# Designing a Minibinder for 5-Formyltetrahydrofolate Cyclo-ligase

Target, 5-formyltetrahydrofolate cyclo-ligase from Barnesiella: MLDKRQIRQEIKHRKQGITPDERERLSRQICRAIESLPGFERVVHLMLYHALPDEVDTRPLLSKWARDKQLYLPIVDGDDLIVAPYAEGAMKQGAFHIWEPTGTTAIDPARLEWIVVPGVAFDRQMNRLGRGKGFYDRLLQQTPARKIGICYGLQLVDEIPTEPHDMKMDLIVTENDIIYKNDEIWH

Starting binder, 63 residues: MLTYEEKLKLVVDAIDSFVETPSNDEELEDEFDKAVETGDYDKIFELYDEIEKQGYNLQKWLL

The target site combines basic residues (Lys12, Arg23, Arg59, Arg131, Lys133) with nonpolar and aromatic ones (Leu52, Pro53, Phe135, Tyr136). The binder's first helix lies along Pro53 and Lys12, its second reaches Lys133 and Phe135, and its third meets Ala51 and His97.

All structures and binding changes here are computational predictions, not experimental observations. Each candidate introduces binder mutations into the baseline, the best design so far, and is compared with it.

## Candidate 1

Mutating aspartate 16 to threonine and glutamate 29 to leucine gives a poorer predicted binder. In the baseline, Asp16 forms a salt bridge with target Arg131, and Glu29 rests against target Lys133. The candidate has no reliable pose, but removing two acids from a basic surface plausibly costs electrostatic attraction.

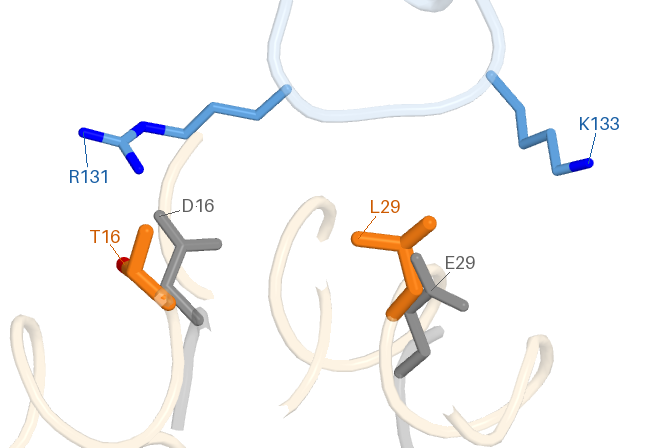
Binder mutations aspartate 16 to threonine and glutamate 29 to leucine beside target Arg131 and Lys133, with old side chains gray, new ones orange and target residues blue. Each close-up shows one of several predicted models, with close polar atoms joined by dashes; the text counts only contacts that most of the models share.

## Candidate 2

With glutamate 20 to phenylalanine, phenylalanine 32 to leucine and glutamate 37 to lysine, the design is predicted to bind worse. Originally, Glu20 makes a backbone hydrogen bond with target Arg5, Phe32 grazes Arg131, and Glu37 lies against Leu81, Phe135 and Tyr136. The new placement is uncertain, although losing two acids may again matter.

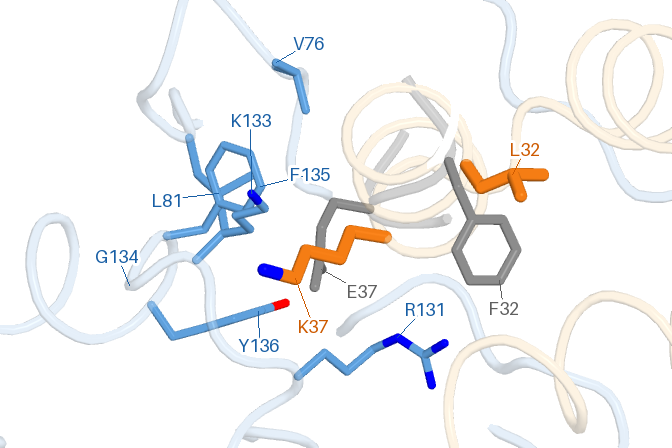
Glutamate 37 to lysine and phenylalanine 32 to leucine, overlaid on the baseline pose near target Arg131, Phe135 and Tyr136.

## Candidate 3

Changing aspartate 16 to tyrosine, phenylalanine 32 to arginine and aspartate 42 to phenylalanine is predicted to diminish binding. No dependable pose emerges. Tyrosine cannot reproduce the salt bridge to target Arg131, and the new arginine may repel that same residue. Asp42, which touched target Ile98, also loses its charge.

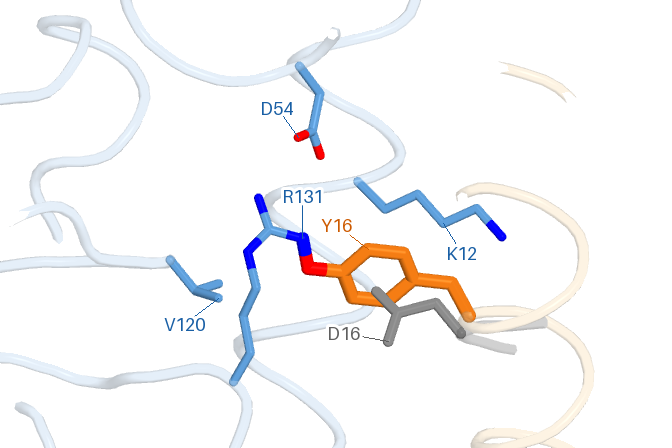
Aspartate 16 to tyrosine, with target Lys12, Asp54 and Arg131.

## Candidate 4

This candidate combines leucine 8 to arginine, serine 17 to aspartate, glutamate 20 to tryptophan and glutamate 37 to methionine, and the modelled interface deteriorates. Leu8 had covered target Pro53, a nonpolar ring likely to suit leucine better than arginine, while Ser17 had hydrogen-bonded to target Lys12. With four mutations and an unresolved pose, the cause stays open.

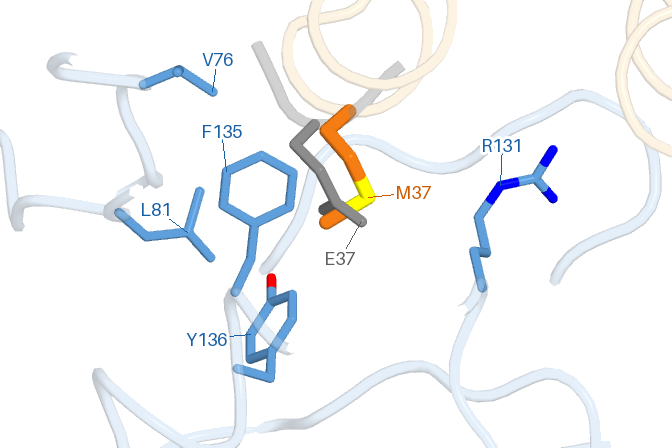
Glutamate 37 to methionine, overlaid on the baseline pose near target Leu81, Phe135 and Tyr136.

## Candidate 5

Glutamate 5 to aspartate, aspartate 30 to asparagine, aspartate 33 to phenylalanine and valine 36 to alanine together make a better predicted binder. Asp33 touched only target Lys133, whereas Phe33 lies against Arg131, Lys133 and Phe135. An aromatic ring can cover both another ring and the hydrocarbon stems of basic side chains, which may explain the gain.

Ala36 meets target Arg131 where valine met Leu52, and Asn30 makes only glancing contacts. Asp5 keeps the salt bridge to target Arg59 but loses the one to Arg23. Elsewhere, binder Lys34 pairs with target Asp79, and binder Glu37 with target Arg128. All four mutations enter the baseline.

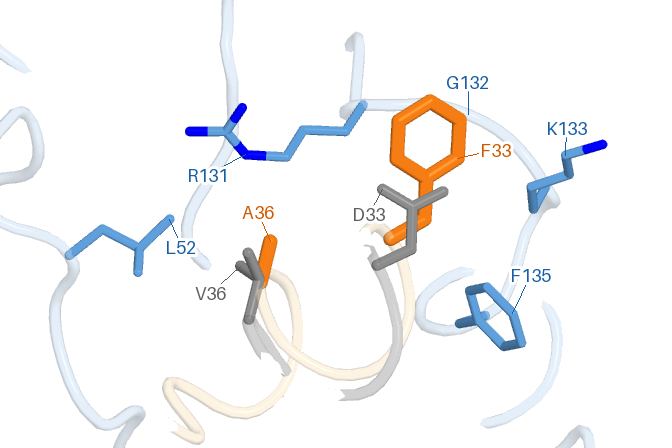
Aspartate 33 to phenylalanine and valine 36 to alanine among target Leu52, Arg131, Lys133 and Phe135.

## Candidate 6

Serine 17 to threonine with leucine 28 to phenylalanine is predicted to bind far worse, and its placement is unreliable. Ser17 hydrogen-bonds to target Lys12 in the baseline, while Leu28 has no consistent target contact. Threonine retains a hydroxyl, so the contacts offer no clear explanation.

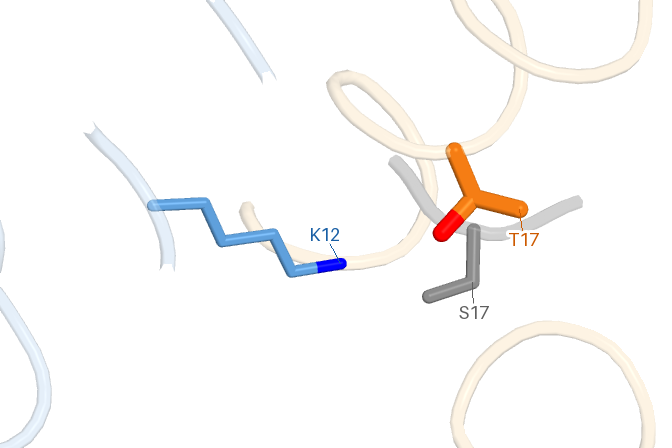
Serine 17 to threonine beside target Lys12.

## Candidate 7

Mutating aspartate 16 to glutamate and aspartate 42 to glutamate is predicted to boost binding greatly. Each side chain keeps its charge and gains one methylene. Glu16 now bridges both target Lys12 and Arg131, where aspartate reached only Arg131, so the extra length probably helps. Position 42 shifts from target Phe96 to Ile98.

Binder Asp5 regains target Arg23, and binder Glu29 forms a salt bridge with target Lys133. The Ser17 hydrogen bond and the Glu37 salt bridge disappear, suggesting that neither is essential. Both mutations are carried forward.

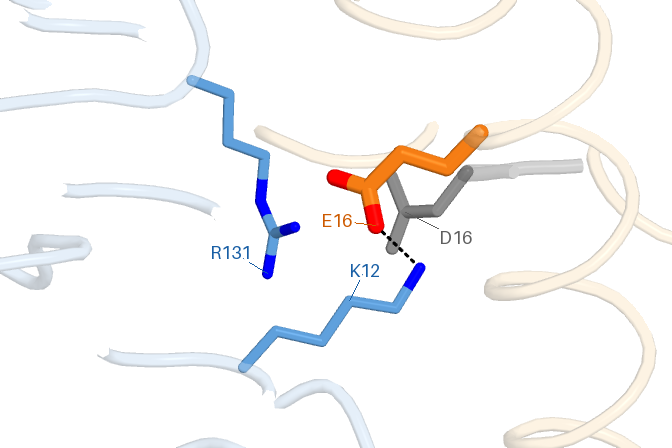
Aspartate 16 to glutamate, with target Lys12 and Arg131.

## Candidate 8

Aspartate 5 to serine, lysine 9 to serine, glutamate 16 to arginine and glutamate 42 to methionine yield a much poorer predicted binder. Although the pose is uncertain, serine cannot replace the salt bridges to target Arg23 and Arg59, and Arg16 would bring positive charge toward target Lys12 and Arg131. Contacts of Lys9 with target Pro53 and Glu42 with Ile98 may also suffer.

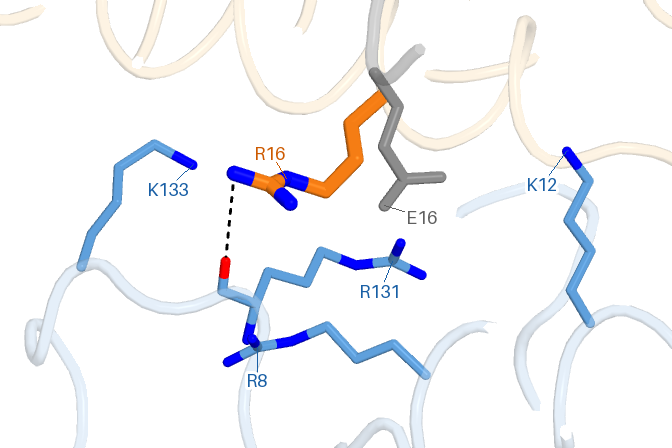
Glutamate 16 to arginine near target Arg8, Lys12, Arg131 and Lys133.

## Candidate 9

With tyrosine 4 to arginine, leucine 8 to valine and tyrosine 41 to aspartate, the modelled interface deteriorates sharply, leaving no trustworthy pose. Tyr4 only brushes target Ile98, and Leu8 covers Pro53. Tyr41, however, contacts target His50, Ala51, Leu52 and His97 and hydrogen-bonds to the Ala51 backbone. Aspartate is probably too small to fill that role.

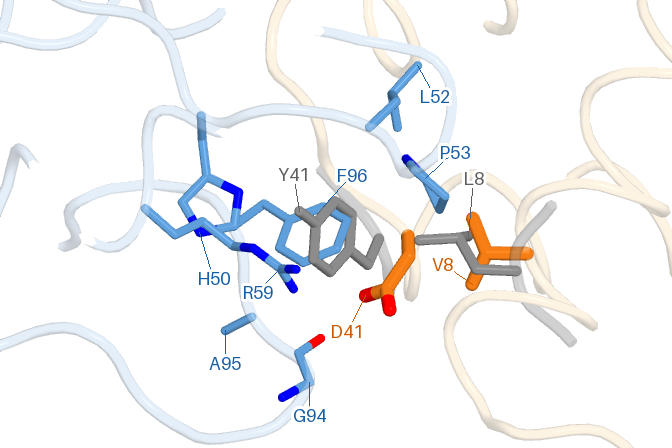
Tyrosine 41 to aspartate and leucine 8 to valine near target His50, Leu52, Pro53 and Arg59.

## Candidate 10

The combination of tyrosine 4 to glutamine, glutamate 26 to valine, alanine 36 to methionine and tyrosine 41 to glutamate is predicted to bind worse. Glu41 hydrogen-bonds to target His97 but abandons His50, Ala51 and Leu52, and binder Asp5 loses both salt bridges. These losses apparently outweigh the packing of Met36 on target Leu52 and Arg131 and of Gln4 on Ala95. Position 26 gives up only a faint contact with target Lys133.

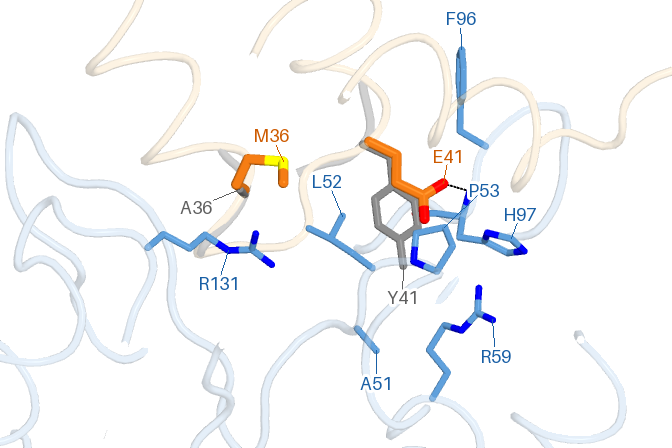
Tyrosine 41 to glutamate and alanine 36 to methionine, with target Ala51, Leu52, His97 and Arg131.

## Candidate 11

Changing tyrosine 4 to phenylalanine, glutamate 16 to lysine and tyrosine 41 to phenylalanine is predicted to diminish binding severely. The binder cannot be placed with confidence. Lys16 reverses the charge facing target Lys12 and Arg131, while Phe41 lacks the hydroxyl that probably bonds to the target's Ala51 backbone. Either could account for the decline.

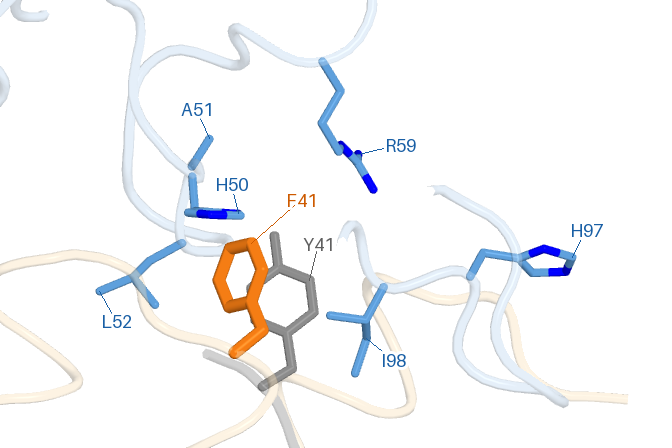
Tyrosine 41 to phenylalanine near target His50, Ala51, Leu52 and His97.

## Candidate 12

Glutamate 26 to proline, glutamate 29 to valine, asparagine 30 to tyrosine and glycine 39 to proline give a far poorer predicted binder, with no settled pose. Valine cannot form the salt bridge to target Lys133, and tyrosine may crowd target Phe135, which Asn30 touches. Proline restricts the backbone and has no amide hydrogen, so it could disturb both the second helix and the Gly39 loop's hydrogen bond with target His50.

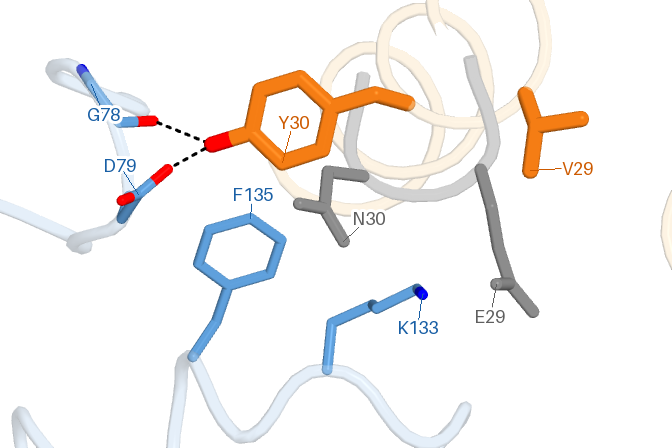
Asparagine 30 to tyrosine and glutamate 29 to valine near target Asp79, Lys133 and Phe135.

## Candidate 13

With lysine 9 to glutamine, valine 12 to isoleucine and aspartate 49 to glutamate, the modelled interface improves. Gln9 keeps the contact with target Pro53 and adds packing and a hydrogen bond to the Asp54 backbone. Ile12, one carbon larger than valine, reaches target Leu52, which Val12 no longer touched consistently. Binder Asp13 also gains a salt bridge with target Lys12.

Position 49 has no lasting target contact before or after, so the closer fit of the first helix is the likelier explanation. All three mutations join the baseline.

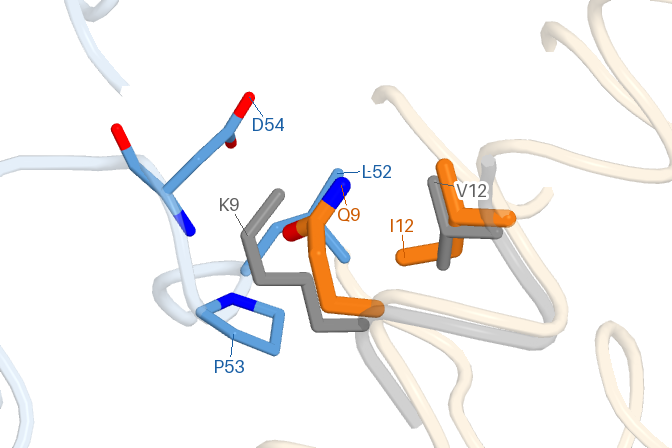
Lysine 9 to glutamine and valine 12 to isoleucine beside target Leu52, Pro53 and Asp54.

## Candidate 14

Glutamate 27 to aspartate and glutamine 54 to alanine leave predicted binding essentially unchanged. Neither position engages the target consistently in either design, which fits the neutral result. The baseline stays as it is.

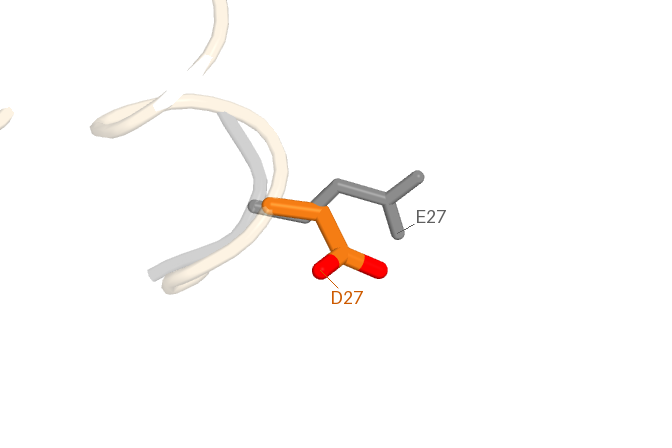
Glutamate 27 to aspartate, with no target residue near enough to draw.

## Candidate 15

Leucine 8 to valine, phenylalanine 32 to tyrosine and threonine 38 to isoleucine produce a design predicted to bind worse. Val8 still meets target Pro53, Tyr32 grazes Arg131, and Ile38 adds Val76 to the threonine's contacts with Pro74 and Ile75. Binder Glu37 and Tyr41 also gain packing. However, binder Gln9 loses target Pro53, Asn30 loses Phe135, and Tyr41 loses a hydrogen bond to Arg59. Added packing in one place seems to be offset by a poorer fit elsewhere.

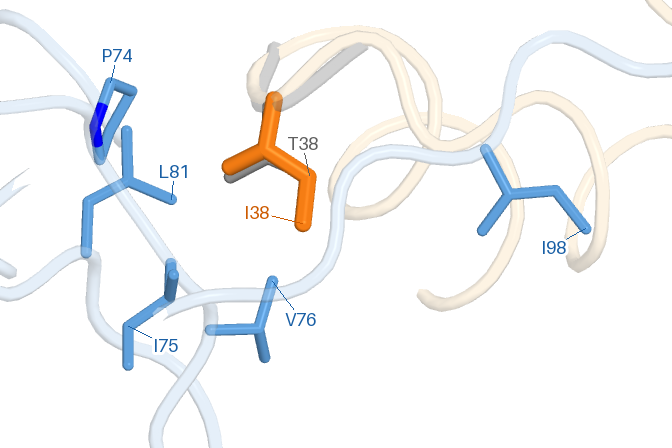
Threonine 38 to isoleucine near target Pro74, Ile75 and Val76.

## The resulting design

Candidate 13 is the best overall, and it retains the mutations of candidates 5 and 7. It is predicted to bind far better than the starting design, with a confidently modelled interface.

Final binder: MLTYDEKLQLVIDAIESFVETPSNDEELENEFFKAAETGDYEKIFELYEEIEKQGYNLQKWLL

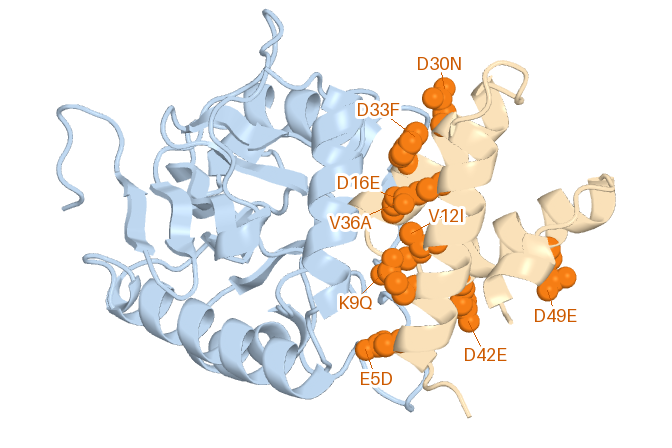
The final complex, with the target pale blue, the binder pale orange and side chains that differ from the start as orange spheres.

## What the target wants

No mutation is tested alone, so these preferences are inferences. The predictions favor acids facing the target's basic residues: binder Asp5 at Arg23 and Arg59, Asp13 at Lys12, Glu29 at Lys133, and especially the longer Glu16 between Lys12 and Arg131. Binder Lys34 supplies the opposite charge for target Asp79.

They also favor nonpolar cover, with binder Leu8 on target Pro53, Ile12 on Leu52, and Phe33 across Arg131, Lys133 and Phe135. Binder Tyr41 combines ring packing with hydrogen bonds to target Ala51 and Arg59, while Gln9 and Gly39 bond with target Asp54 and His50.

The changes to avoid are neutral or positive side chains at position 16, nonpolar ones at 29, replacement of Leu8 or Tyr41, and probably proline in the second helix or the following loop. Every candidate carrying one of these is a poorer predicted binder than its baseline.